Shaping a nanobody against a viral hydroxyacid dehydrogenase

An arginine on a beta strand is the landmark of this site, offering a positive charge and a long side chain to lean against, with a helical patch nearby. The target is a viral protein annotated as a hydroxyacid dehydrogenase, possibly just one domain of it.

Target sequence: MQFSVLKAKAVELDEFFLEMYVGGKRQFIQATVTPGKWEPQITDRHRTQLAEALGGKPHLVIYDRTNERIFAVQPRFVNSIQPLNSVF

Starting nanobody: QVQLQESGGGLVQAGGSLRVSCAASGRTIRNFDVAWFRQAPGKEREFLAAMDYEGKTEYGDSVRGRFTISRDYAKNSVDLQLDGLRPEDTAVYYCAATRIDLKLGREEDYDYWGQGTQVTVSS

Residues are numbered sequentially along each chain, without an antibody numbering scheme. Every structure and every effect on binding here comes from computation, not measurement. Each candidate is built from, and compared with, the best design so far, called the parent sequence.

What does R99Y do? The binder's R99, in CDR3, rests against target P40 and R69 and makes a backbone hydrogen bond with I70.

Result: It is predicted to be damaging. No reliable binding arrangement emerges, perhaps because a stiff ring fits poorly where a flexible chain lay.

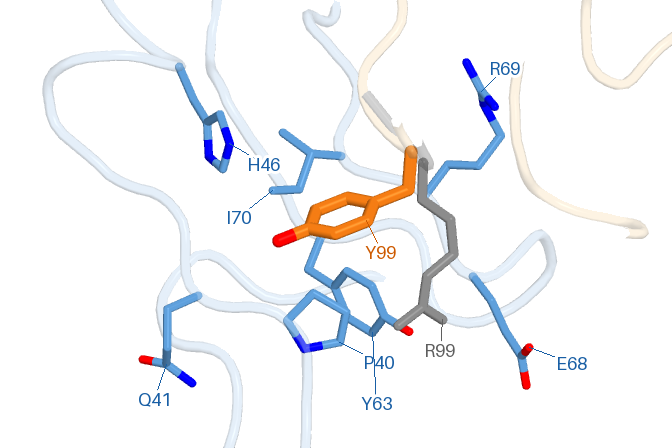
R99Y near target P40, R69 and I70, with the old side chain gray, the new one orange and target residues blue. Here and below, any dashes link polar atoms that lie close in one sampled model; only those that persist from model to model count as bonds in the text.

How do N31Y, Y53L and L102Q fare together? In CDR1, N31 hydrogen-bonds with target N67 and R69 and touches E68. Y53 in CDR2 leans on R69, and L102 in CDR3 on Q49 and L50.

Result: The candidate comes out far behind in the prediction. Its placement is uncertain, and no single substitution can be blamed.

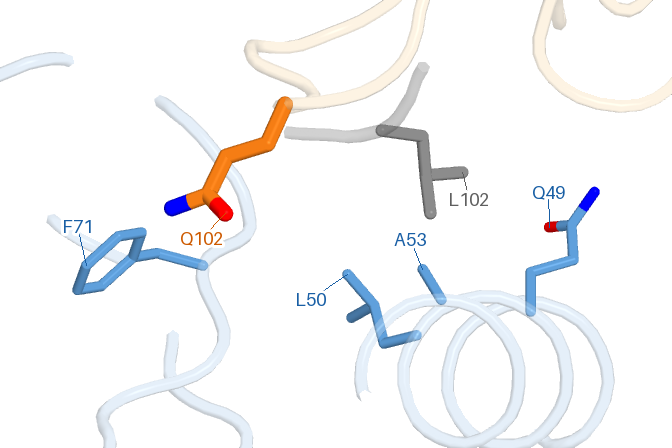
L102Q, overlaid on the parent's pose, near target Q49 and L50.

What about Y53Q alone, replacing the ring that lies against target R69?

Result: This is predicted to destabilize the complex greatly, leaving no dependable pose. An aromatic face suits arginine's flat, charged tip, and glutamine probably cannot stand in for it.

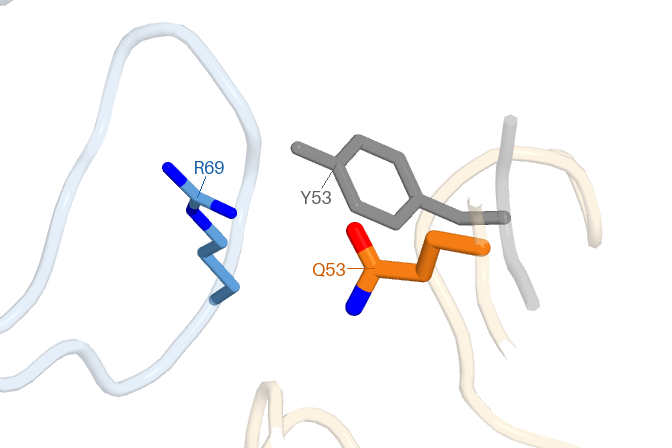
Y53Q beside target R69.

What happens with K103P? This CDR3 lysine has no lasting contact with the target.

Result: It is predicted to be highly advantageous and enters the parent sequence. P103 sits against target A53 on the helix, and binder N31 gains a contact with N67. Proline may hold the loop in a useful shape while offering alanine a small nonpolar partner.

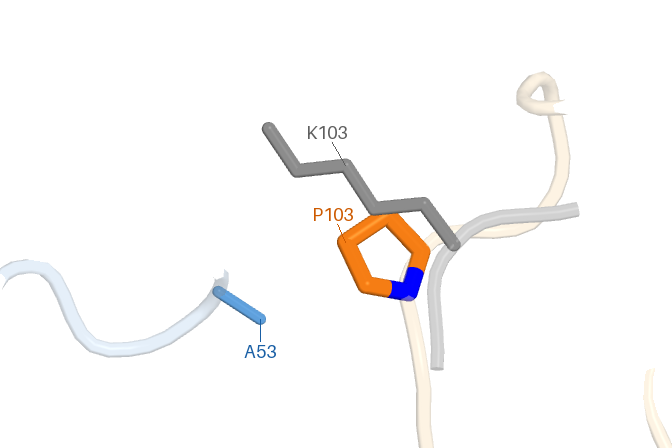
K103P beside target A53.

How does D33Y do? The binder's D33, in CDR1, forms a salt bridge with target R69.

Result: The prediction puts it far behind, with no trustworthy pose. Tyrosine removes the complementary charge and adds bulk, and either could be responsible.

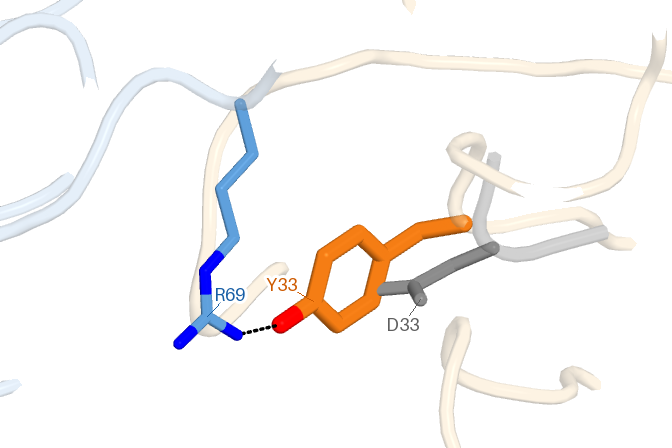
D33Y beside target R69.

What does P103N do to the position touching target A53?

Result: It is predicted to be very damaging, and the binder cannot be placed reliably. Asparagine, like the earlier lysine, is polar and lacks the ring that restrains the backbone, which suggests proline itself matters.

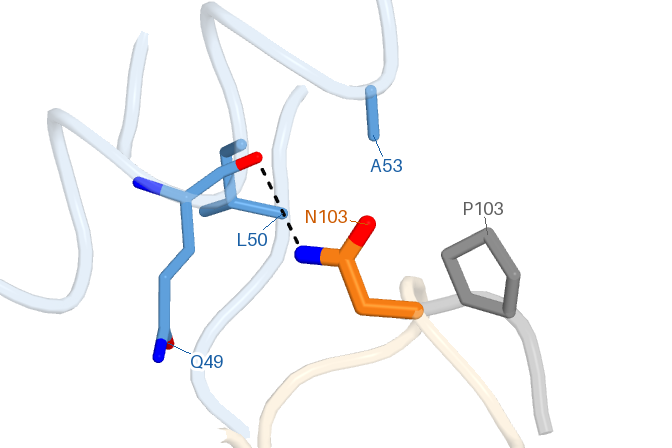
P103N near target Q49, L50 and A53.

What follows from N31T, F32E and P103Y? N31 meets target N67, E68 and R69, its neighbor F32 only grazes R69, and P103 touches A53.

Result: The trio is predicted to destabilize the complex severely. The pose is unresolved; losing the proline could be enough, but the CDR1 substitutions are not tested separately.

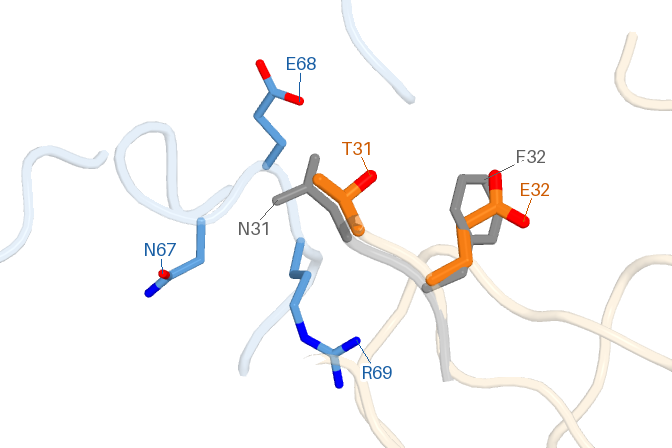
N31T and F32E, overlaid on the parent's pose, near target N67, E68 and R69.

How does N31Y fare with R106G? N31 hydrogen-bonds to the target backbone. R106 in CDR3, which paired with target E52 in the starting design, has no persistent contact in this parent.

Result: The pair falls far behind in the prediction, without a credible pose. Tyrosine may disrupt asparagine's hydrogen bonding, or glycine may loosen the loop.

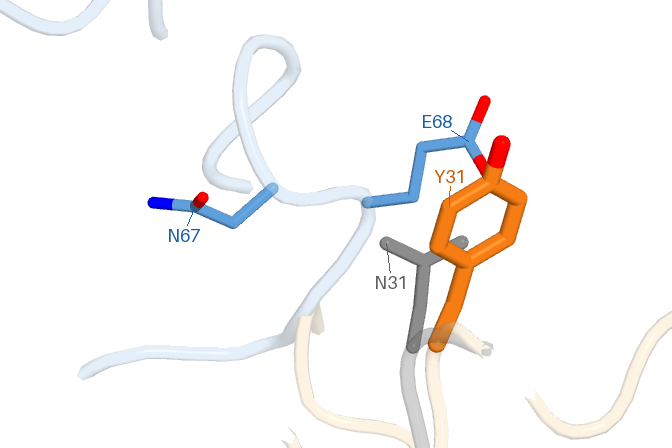
N31Y, overlaid on the parent's pose, near target N67 and E68.

What about L102A, shortening the side chain that lies on target Q49 and L50?

Result: It is predicted to be strongly damaging. A102 makes no consistent target contact, and binder I100 loses its side-chain contact with I70, although binder D111 gains a hydrogen bond to H46. Alanine seems too short to cover this partly nonpolar stretch of helix.

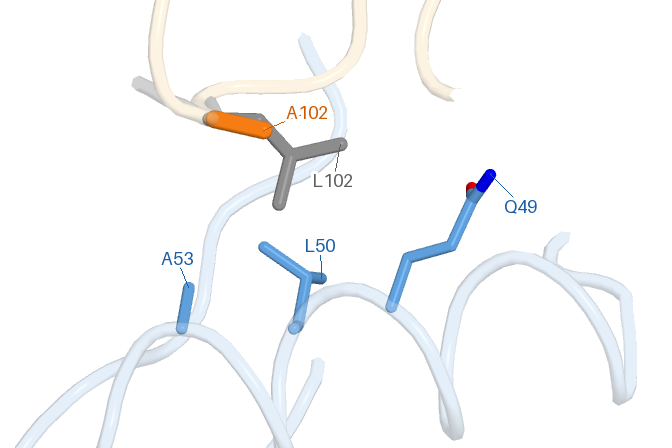
L102A near target Q49, L50 and A53.

What do F32I and R106Q do? F32 only brushes target R69, and R106 has no regular partner on the target.

Result: The candidate comes out far behind in the prediction, with no convincing pose. Direct contacts do not explain this; either residue might support the shape of its loop.

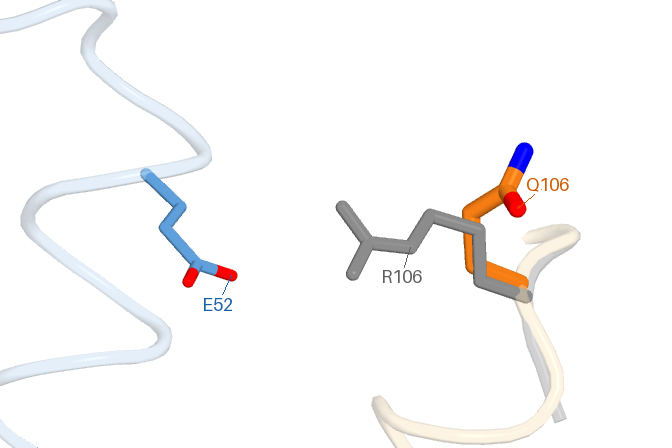
R106Q, overlaid on the parent's pose, near target E52.

And F32W alone, enlarging the ring that skims target R69?

Result: This is predicted to destabilize the complex markedly. W32 still only skims R69, while binder N31 loses its contact with E68 and binder R99 its contact with R69. The larger ring may nudge its neighbors out of position.

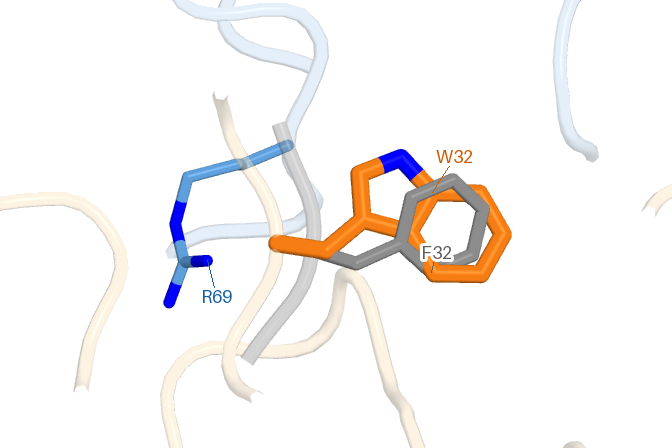
F32W near target R69.

How do R99P, L102F and D109S fare in CDR3? R99 touches target P40 and R69 and bonds to the I70 backbone, L102 covers Q49 and L50, and D109 has only marginal contact with Q49.

Result: They are predicted to be very damaging, and no pose can be trusted. Proline cannot donate a backbone hydrogen bond, a possible problem at 99, though the other substitutions may contribute.

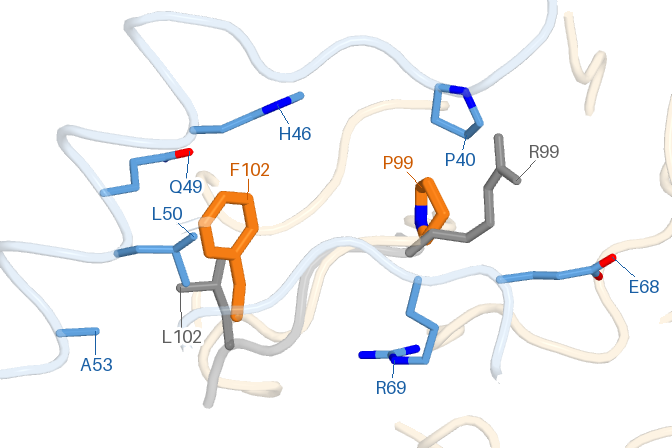
R99P and L102F near target P40, Q49, L50 and R69.

What happens with D101S and D109N? D101 in CDR3 forms a salt bridge with target R69, bonds to the I70 backbone and touches F71. D109 just reaches Q49.

Result: The pair comes out ahead in the prediction and becomes the parent sequence. S101 hydrogen-bonds to R69 and keeps the other contacts, while N109 remains marginal. The salt bridge at 101 is thus dispensable in this setting, but the contacts do not explain the gain.

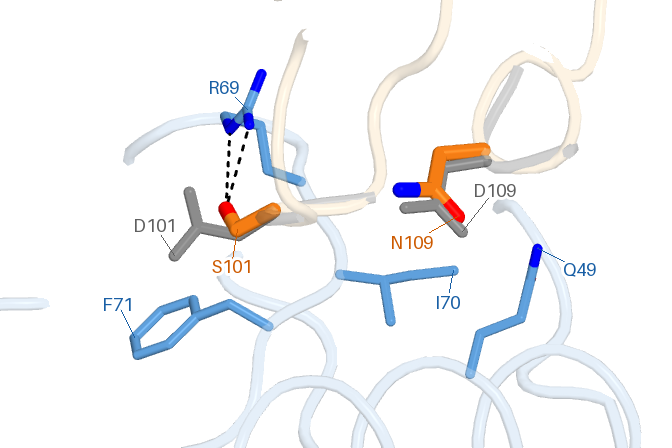
D101S and D109N near target Q49, R69, I70 and F71.

What do I100V, S101D and E108R do in CDR3? I100 nestles among target H46, L50 and I70, and S101 hydrogen-bonds to R69. E108 uses its backbone to bond with R45 and Q49.

Result: They are predicted to stabilize the complex, and all are carried forward. V100 keeps the same partners, D101 restores the R69 salt bridge, and R108 adds one with target E52 while keeping its backbone bonds. Binder D111 gains a hydrogen bond to H46, and N31 loses some contact with N67. Better charge matching is a plausible reason, though no substitution is isolated.

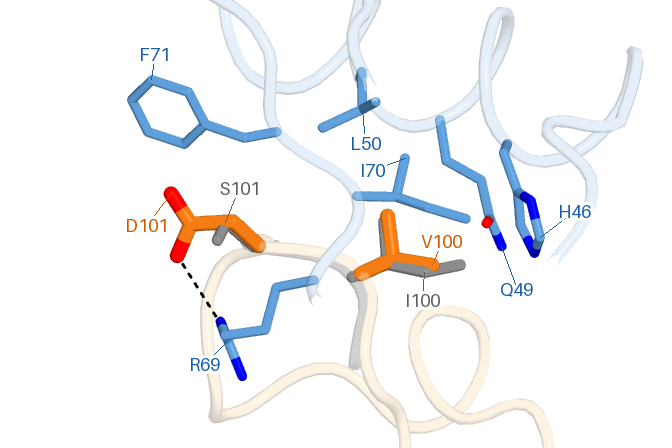
I100V and S101D near target H46, L50, R69 and I70.

How about D33E with R99I? D33 pairs with target R69, while R99 now touches P40 and bonds to the I70 backbone.

Result: The combination is predicted to be damaging. Yet E33 keeps the salt bridge and also leans on R69, and I99 keeps the earlier contacts while adding some with R69 and I70. The contacts offer no explanation, and having more does not guarantee a better prediction.

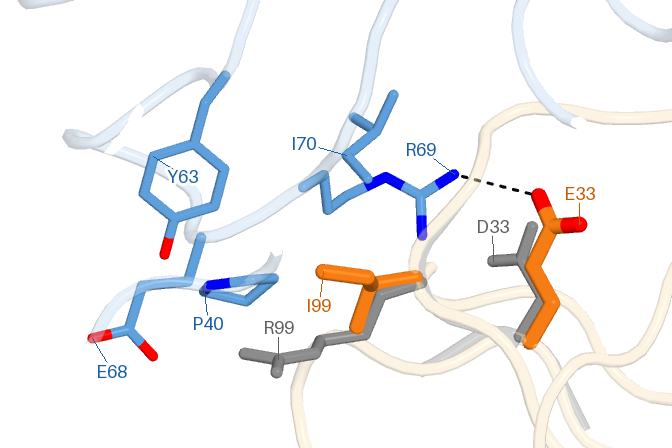
R99I and D33E near target P40, R69 and I70.

What follows from L102I, R108E and N109D? L102 lies on target Q49 and L50, R108 pairs with E52 and bonds to R45 and Q49, and N109 grazes Q49.

Result: This candidate lands far behind in the prediction. I102 keeps its partners, D109 hydrogen-bonds to Q49, and binder R99 regains contact with R69. E108 loses the E52 salt bridge, which binder R106 takes over. Added negative charge near E52 may be costly, as may isoleucine's different branching.

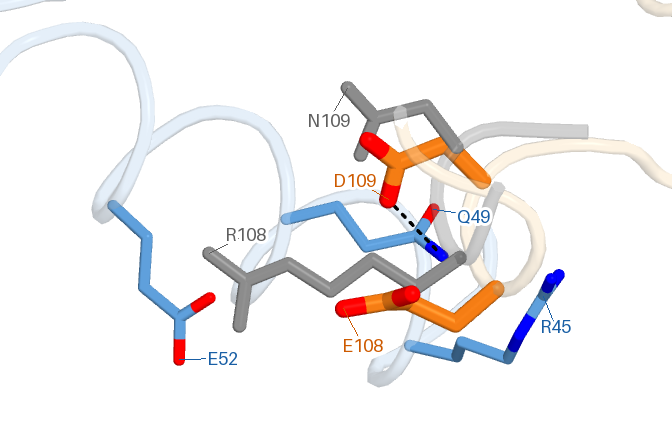
R108E and N109D near target R45, Q49 and E52.

What do D33N, Y110F and D111S do? D33 pairs with target R69. In CDR3, Y110 only brushes R45, while D111 forms a salt bridge with R45 and a hydrogen bond with H46.

Result: The set is predicted to destabilize the complex greatly, leaving the pose uncertain. Removing the acidic partners of both arginines is a likely cause, though the individual effects are unknown.

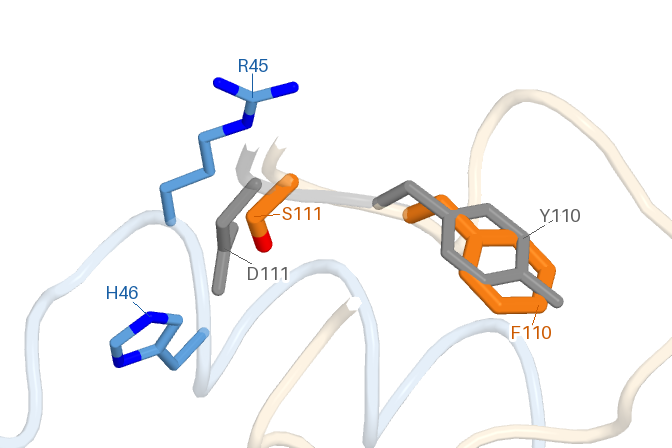
D111S and Y110F near target R45 and H46.

The best design overall carries I100V, K103P, E108R and D109N. It comes out far ahead of the start in the prediction, and its interface is modelled with confidence.

Final nanobody: QVQLQESGGGLVQAGGSLRVSCAASGRTIRNFDVAWFRQAPGKEREFLAAMDYEGKTEYGDSVRGRFTISRDYAKNSVDLQLDGLRPEDTAVYYCAATRVDLPLGRERNYDYWGQGTQVTVSS

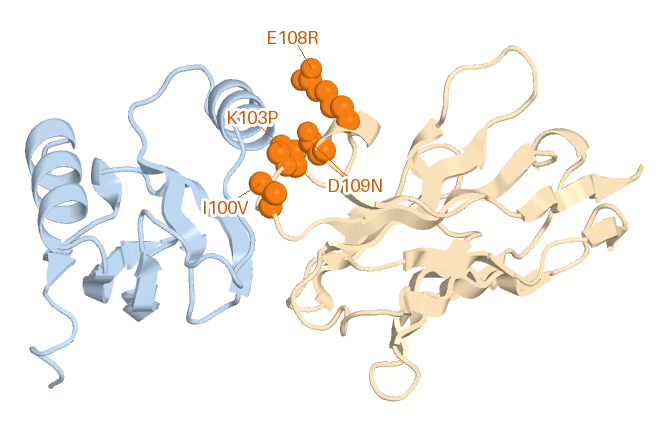
The final complex, with the target pale blue, the binder pale orange and the side chains that differ from the start as orange spheres.

So what does this target want? The predictions favor surrounding its R69 with an aspartate at binder position 33, a tyrosine at 53, and an aspartate or serine at 101. Binder positions 99 and 101 anchor CDR3 to the backbone of target I70, with arginine preferred at 99, while N31 bonds to the N67 and R69 backbone. Against the helical patch, they favor a branched nonpolar residue at 100, leucine at 102 and proline at 103. The best design also matches charges, with binder R108 facing target E52 and binder D111 facing R45.

The predictions argue against tyrosine at 33 or 99, glutamine at 53, alanine at 102, asparagine at 103 and tryptophan at 32, even though that last position hardly meets the target. Altering N31, R106 or D111 also warrants caution, although those losses appear only alongside other substitutions.